Side-chain edits in a minibinder against ribonuclease VapC

A phenylalanine on a helix of the bacterial ribonuclease VapC, next to a loop bearing a glutamine, marked the site addressed by a 76-residue minibinder. Every structure described here, like every rise, fall or lack of change in binding, was computed rather than measured.

Target sequence: MYLIDTSVWIDLFRQRDTGPARMLRVLLDQRLPYGITGVIYQEVLQGANSERDFKHLRNYLGSQRFYHPTDFVRSHAEAAHLYVRCRHQGITVRSTIDCLIARIAIEHKLLLLHNDNDYLHLARIEPQLKLARGLTP

Starting binder sequence: QPTEEELEKRAEEKLDEVAEEAEEYARERGLGPPDEEIIEYFEARLFIILLSLFLGNPRYGEIERRFLEKFRARLR

Predicted complex (target, then binder):
């Protein structure tokens, strides 16, 4: 079961032909199951270049499968703890949102499809975070 | 790899399929032609199909506008 990070949606929307975007194309073409989170939904919509694009993305993504924190307070605390663990080992994570997305992926046992090196750093610290491979060119 | 002409042919086929689904959806709801709400729903599906189909195409903006306008004209 795949969780599709913001970085991959942005690659598709901006027509960037990356390995993860090619994997997303396969999932869409073959109607294979995937999900998003509320924060992924928000970040993708924030990237829209026009009201028309915003409406298209909202209408499509809003009907997809959503994964939520299993316990709102605890999930955010665990995401914060992941951030702190990275800093204690000298690993810089540039986005607190990435830690929350990673935590949701762990809680629901999802494969995270991404194009953001911060998730590679997070997976080194937290082996429970499972990362999907994109398609190679 | 498919040529741009082959991709455009596939896009035409997908447009027709989505338009037929919109028309059937409207009929199932007791409508004649699809209303604006139904058109917007299926237009969003075509929008994603086009993004997927033309991944990496530098002229995507023009292609998107052309097919989405054609979709709406098809359903009018």
């Amino acid at each position: 079961m795949y969780l599709i990070d913001t970085s991959v949606w942005i690659d598709l929307f901006r027509q960037r032909d990356t390995g993860p975007a090619r994997m997303l194309r396969v999932l869409l073409d073959q109607r294979l199951p995937y999900g998003i989170t509320g924060v992924i939904y928000q970040e993708v919509l924030q990237g829209a270049n026009s009201e028309r694009d915003f409406k298209h993305l909202r209408n499509y993504l809003g009907s997809q499968r959503f994964y939520h924190p299993t316990d709102f307070v605890r999930s955010h605390a665990e995401a914060a703890h992941l951030y702190v663990r990275c800093r204690h080992q000298g690993i810089t994570v540039r986005s607190t949102i990435d830690c929350l997305i990673a935590r949701i992926a762990i809680e629901h046992k999802l494969l995270l499809l991404h194009n953001d090196n911060d998730y590679l750093h997070l997976a080194r610290i937290e082996p429970q975070l499972k990362l999907a491979r994109g398609l190679t060119p | 790899q498919p040529t741009e002409e082959e991709l455009e042919k596939r896009a035409e086929e997908k447009l027709d399929e989505v338009a037929e689904e919109a028309e059937e959806y409207a009929r199932e709801r007791g409508l004649g032609p699809p209303d604006e709400e139904i058109i917007e729903y299926f237009e969003a599906r075509l929008f994603i199909i086009l993004l997927s189909l033309f991944l990496g195409n530098p002229r995507y903006g023009e292609i998107e506008r052309r097919f989405l306008e054609k979709f709406r004209a098809r359903l009018r």

In the starting model, binder helix 2 lay across target Phe13, His56 and Tyr60, and the following loop met target Gln15. Each mutant carried edits to the binder and was compared with its parent, the best design up to that point.

(1) With F47T and L55W applied, predicted binding was greatly reduced. Binder Phe47 had rested against target Phe13, His56 and Leu57, while binder Leu55 sat among target Leu12, Gln15, Asp17, Ala21, Arg22 and Arg25. The mutant could not be placed reliably. Threonine may have left a gap, or tryptophan may have crowded the loop.

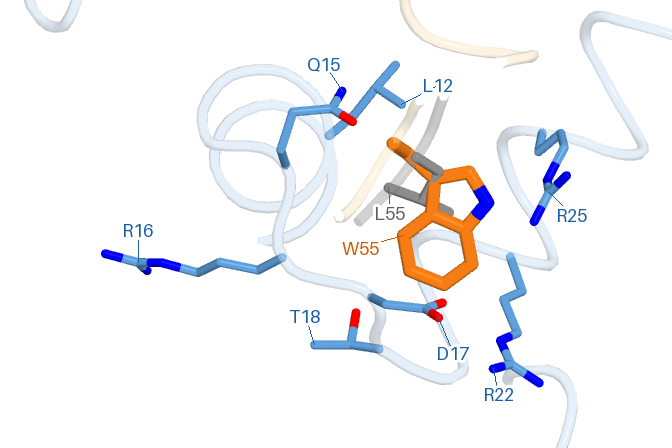
L55W laid onto the parent's pose, with the old side chain in gray, the new one in orange and target residues, including Leu12, Gln15 and Arg22, in blue. In every panel, a dashed line is a polar contact in that particular model; some don't hold up in repeat predictions, and the text doesn't count them.

(2) After A44I and I48M, the binder showed a large loss in predicted affinity. On helix 2, binder Ala44 had fitted against target His56, Asn59 and Tyr60, and binder Ile48 against target Leu28 and Tyr60. No dependable complex emerged. Branched isoleucine may have needed more room than alanine, although the methionine could also have been responsible.

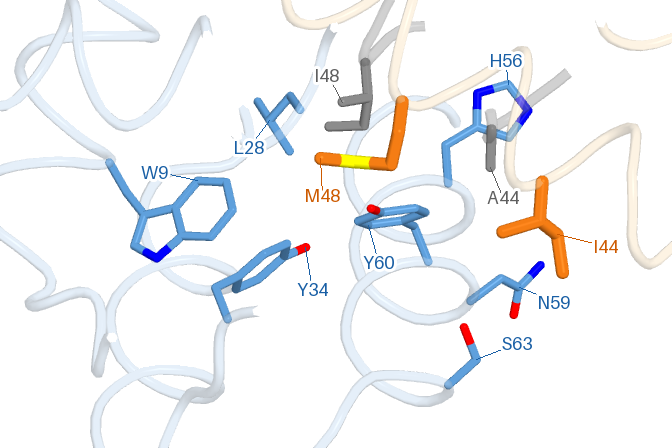
A44I and I48M with target Leu28, His56, Asn59 and Tyr60.

(3) The computed binding outcome for Q1M and L51K was a loss. Binder position 1 made no lasting target contact in either form. Binder Lys51 kept the leucine's packing against target Leu12 and Phe13 and hydrogen-bonded to the Phe13 backbone. However, backbone hydrogen bonds from binder positions 51, 55 and 56 to target Gln15 disappeared, as did the bond from binder Ser52 to target Asp29. A new backbone bond from binder Phe54 to Gln15 apparently did not compensate.

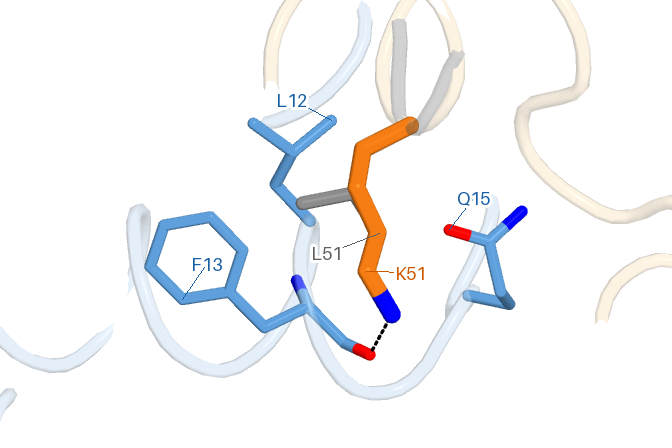
L51K beside target Leu12, Phe13 and Gln15.

(4) F47W and I48V were predicted to favor complex formation. Binder Trp47 met the same target residues as the phenylalanine, namely Phe13, His56 and Leu57. The shorter Val48 kept target Tyr60 but no longer reached Leu28, and binder Ser52 lost its bond to target Asp29. The broader indole ring plausibly covered this largely nonpolar patch better, though neither edit was tested alone. Both were carried forward.

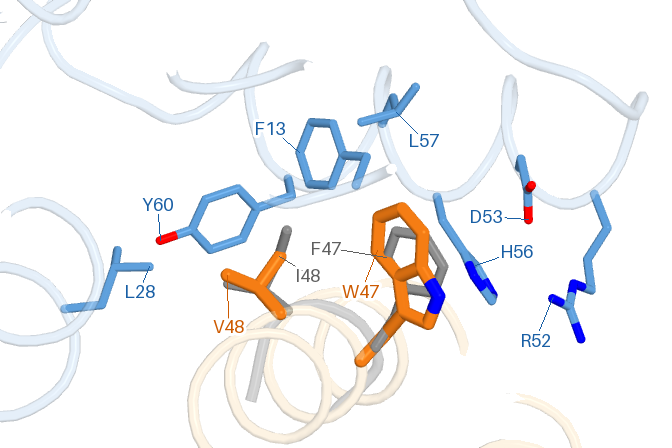
F47W and I48V with target Phe13, Leu28, His56, Leu57 and Tyr60.

(5) Against the new parent, Y41Q and W47H sharply lowered modelled affinity. Binder Tyr41 had only grazed target Ser63, whereas Trp47 lay against target Phe13, His56 and Leu57. The smaller, more polar ring at position 47 was thus the likelier cause, but there was no trustworthy pose to confirm it.

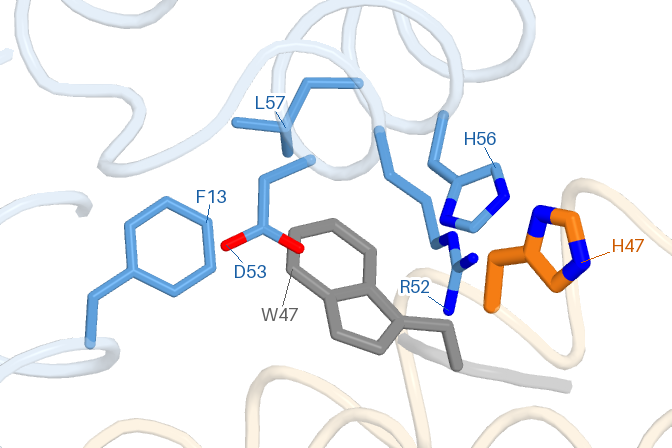
W47H near target Phe13, His56 and Leu57.

(6) With N57H applied, predicted binding was roughly maintained. Asparagine and histidine at this binder loop position both just brushed target Gln15, suggesting that the side chain contributed little to the interface. The edit was not kept.

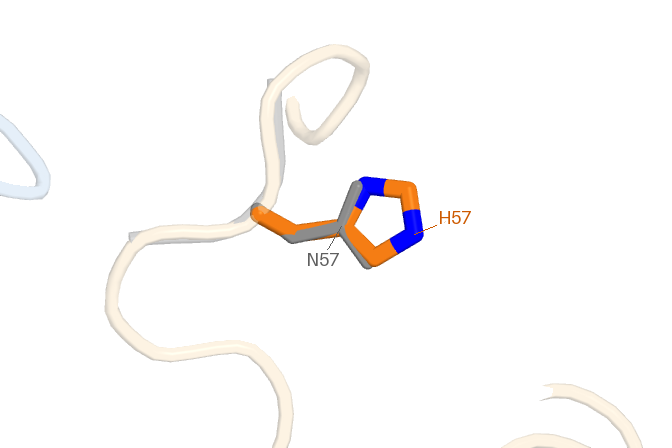
N57H, with no target residue near enough to be drawn.

(7) After L55F and E64Q, computed affinity fell below the parent's. Binder Phe55 traded target Ala21 and Arg22 for Arg16 and Arg25, and binder positions 51 and 55 lost their backbone bonds to target Gln15. On helix 3, the salt bridge from binder Glu64 to target Arg52 became a hydrogen bond. These changes seemingly outweighed new hydrogen bonds from binder Trp47 to target His56 and from binder Ser52 to target Arg25 and Asp29.

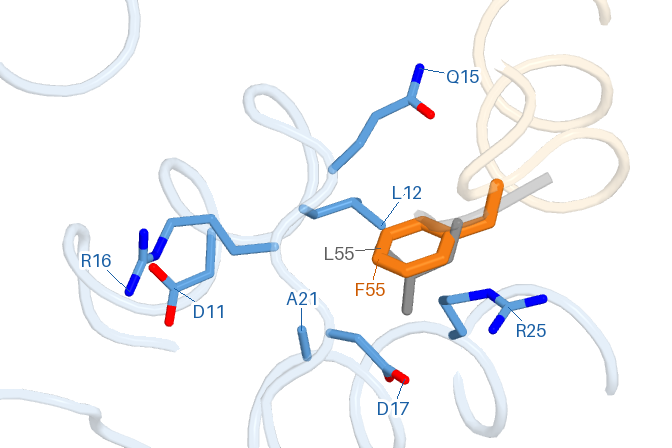
L55F among target Leu12, Gln15, Arg16, Asp17 and Arg25.

(8) The predicted result of E43H and G56Q was a large loss in binding. Binder Glu43 had made only glancing contact with target His56, while the backbone of binder Gly56 bonded to target Gln15. The mutant's placement was uncertain. Glycine permits backbone angles that strain other residues, so glutamine may have distorted the loop, although the lost charge at position 43 could also have mattered.

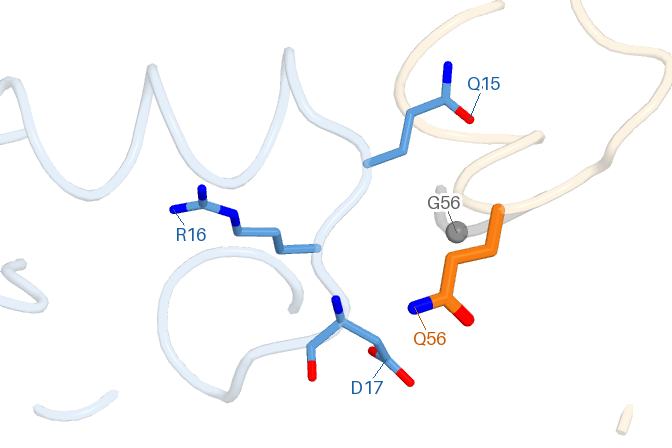
G56Q next to target Gln15, Arg16 and Asp17.

(9) W47Y and L55Y were computed to disfavor complex formation strongly. They replaced the binder's indole on target Phe13, His56 and Leu57 and its leucine near target Leu12 and Ala21, and no credible bound arrangement remained. Either tyrosine may have fitted poorly or buried a hydroxyl without a partner.

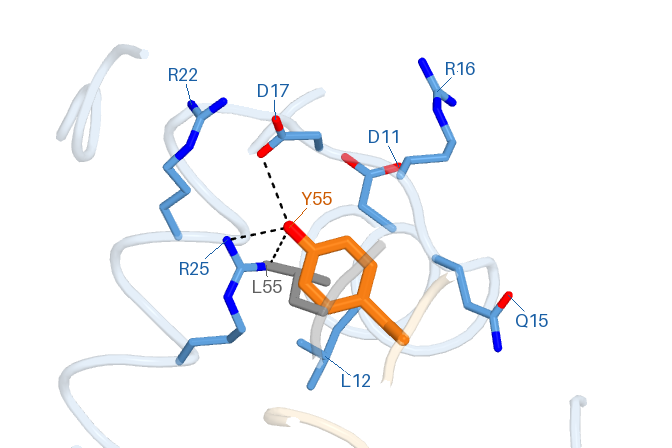
L55Y with target Leu12, Gln15, Asp17 and Arg22.

(10) Relative to the parent, V48E greatly lowered expected affinity. Binder Val48 had leaned on the ring of target Tyr60, and the mutant had no well-defined binding mode. This lone edit implicated position 48 directly, probably because a carboxylate is costly to strip of water and hold against an aromatic surface.

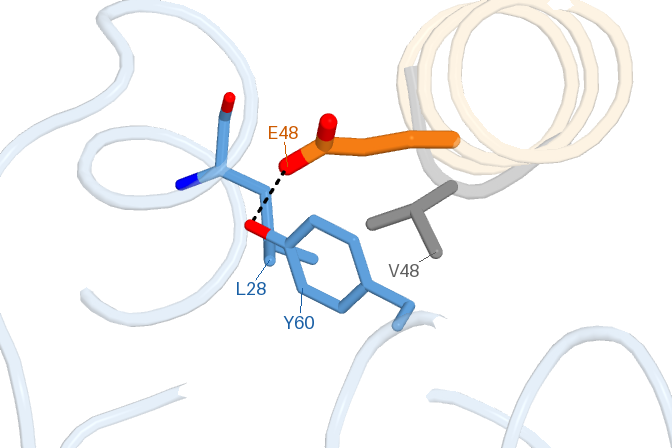
V48E facing target Leu28 and Tyr60.

(11) With L55I and E64A applied, modelled binding was much weaker. Alanine could not preserve the salt bridge from binder Glu64 to target Arg52. Isoleucine, which branches closer to the backbone than leucine, may have upset the binder loop's fit around target Leu12 and Gln15. No reliable structure was obtained, and the two effects could not be separated.

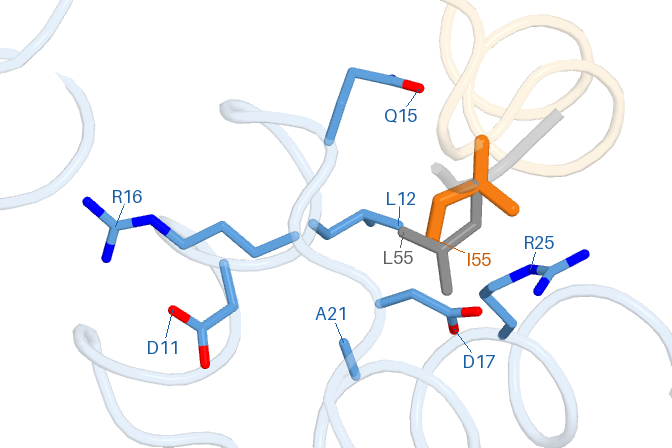
L55I amid target Leu12, Gln15, Asp17 and Ala21.

(12) After A44Y and L51K, the binder showed a steep drop in predicted affinity. Binder Ala44 had sat against target His56, Asn59 and Tyr60, and binder Leu51 against target Leu12, Phe13 and Gln15. The mutant could not be positioned with confidence. Because Lys51 had still allowed a defined complex in mutant 3, albeit from a different parent, the bulky tyrosine probably added to the damage.

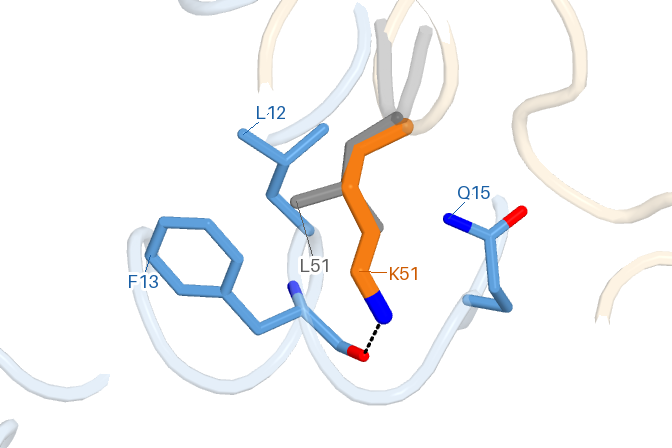
L51K with target Leu12, Phe13 and Gln15.

(13) For K14G and E64W, the computed binding outcome was a loss. Binder Trp64 gave up the salt bridge to target Arg52 and only skimmed target His56. Salt bridges formed from binder Glu17 to target Arg31 and from binder Glu43 to target Arg52, but binder Arg72 also approached that like-charged Arg52. Binder position 14 had no persistent target contact, though glycine there may have destabilized helix 1.

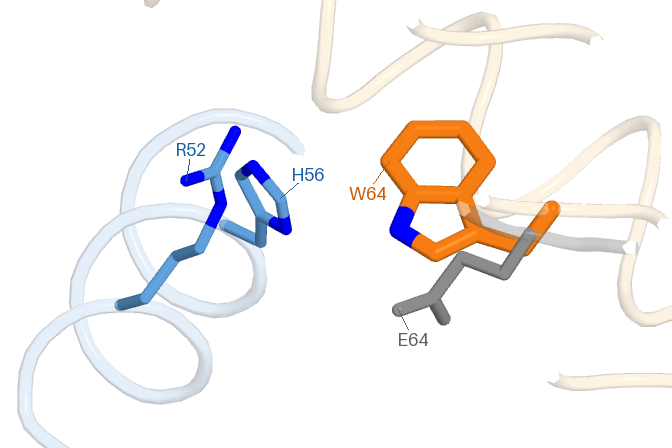
E64W near target Arg52 and His56.

(14) L51M and G56L were predicted to disfavor complex formation heavily. Both original binder residues had made backbone hydrogen bonds to target Gln15, and Leu51 also lay against target Leu12 and Phe13. No convincing pose was found. As in mutant 8, replacing glycine may have reshaped the loop, but the accompanying edit left the cause open.

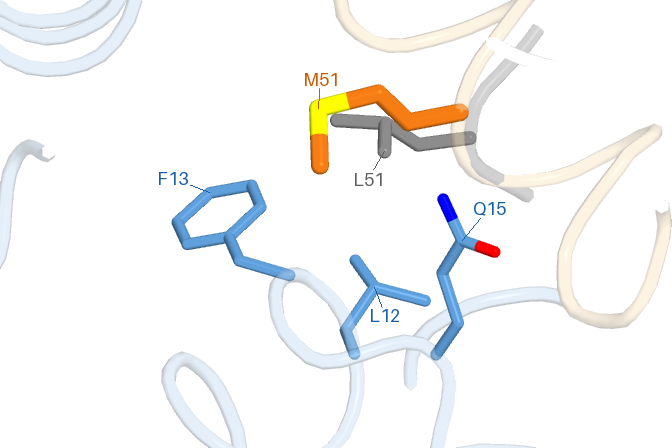
L51M alongside target Leu12, Phe13 and Gln15.

(15) With the parent as the baseline, W47F and Y60F lowered computed affinity by a wide margin. The first edit shrank the ring facing target Phe13, His56 and Leu57, and the second removed the hydroxyl from binder Tyr60, which had contacted target Gln15. The complex was poorly defined. Phe47 had been tolerated in the starting design, so either the hydroxyl mattered or phenylalanine may have needed the larger Ile48 beside it.

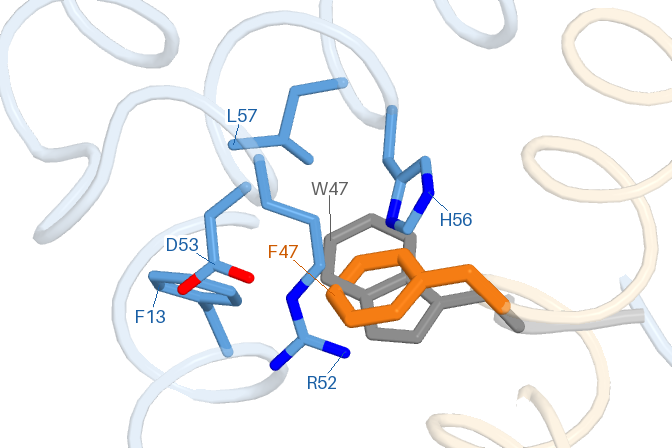
W47F with target Phe13, His56 and Leu57.

(16) With R45Q and L51N applied, predicted binding was enhanced. Binder Arg45 on helix 2 had stood near the like charge of target Arg31, whereas neutral Gln45 settled against target Tyr60. Binder Asn51 lost target Leu12 but kept Phe13, and bonded to Gln15 through its side chain instead of its backbone. Binder Val48 also reached target Phe13, while binder Glu64 lost its salt bridge. Relief of charge repulsion was a plausible explanation, though not an isolated one. Both edits were carried forward.

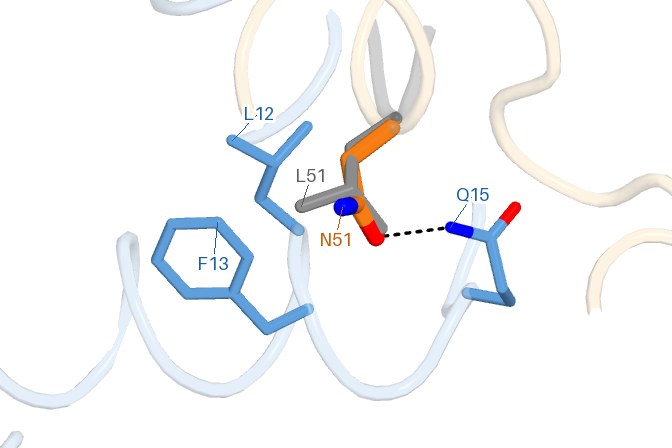
L51N beside target Leu12, Phe13 and Gln15.

(17) After N51H, the binder showed a gain in predicted affinity over that new parent. Binder His51 stayed against target Phe13, recovered contact with Leu12 and restored the backbone hydrogen bond to Gln15. The imidazole ring probably offered more packing surface than asparagine while remaining polar enough for the edge of the patch. The edit was kept.

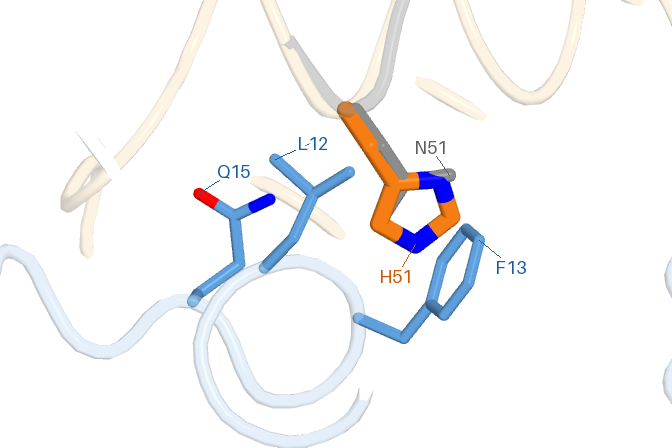
N51H beside target Leu12, Phe13 and Gln15.

Mutant 17 was the best design overall, carrying R45Q, F47W, I48V and L51H relative to the start. Its predicted binding was far better than the starting design's, and its interface was modelled with confidence.

Final binder sequence: QPTEEELEKRAEEKLDEVAEEAEEYARERGLGPPDEEIIEYFEAQLWVILHSLFLGNPRYGEIERRFLEKFRARLR

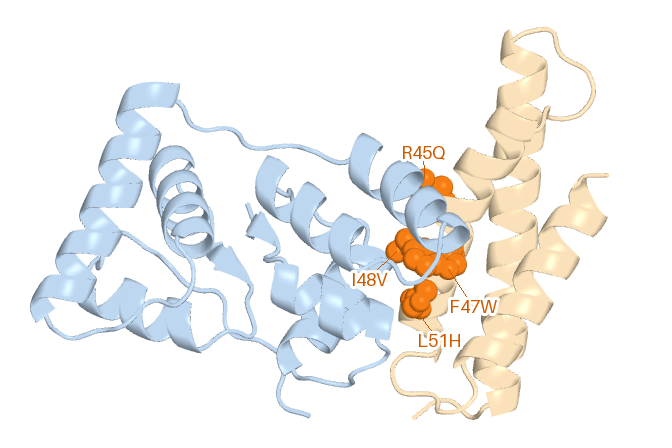
The whole final complex, with the target in pale blue, the binder in pale orange and the side chains that differ from the start as orange spheres.

Taken together, the predictions favored a binder helix that covered target Phe13, His56 and Tyr60, followed by a loop that presented its backbone to target Gln15. They favored tryptophan at binder position 47, which in the final model also touched target Asp53 and hydrogen-bonded to His56. Around it, the preferred binder residues were a small Ala44, a neutral Gln45, a compact nonpolar Val48 and a polar ring, His51. Binder Leu55, Gly56 and Tyr60 completed the interface near target Gln15, and every mutant that altered one of them fared worse.

The predictions argued against a negative charge at binder position 48 and, less directly, against bulk at 44, positive charge at 45 or 51, smaller side chains at 47, and aromatic or beta-branched residues at 55. No mutant replacing binder Glu64 improved, although it ended near the like-charged target Asp53. Only V48E, N51H and the neutral N57H were tested alone, so the other preferences remained inferences from paired edits.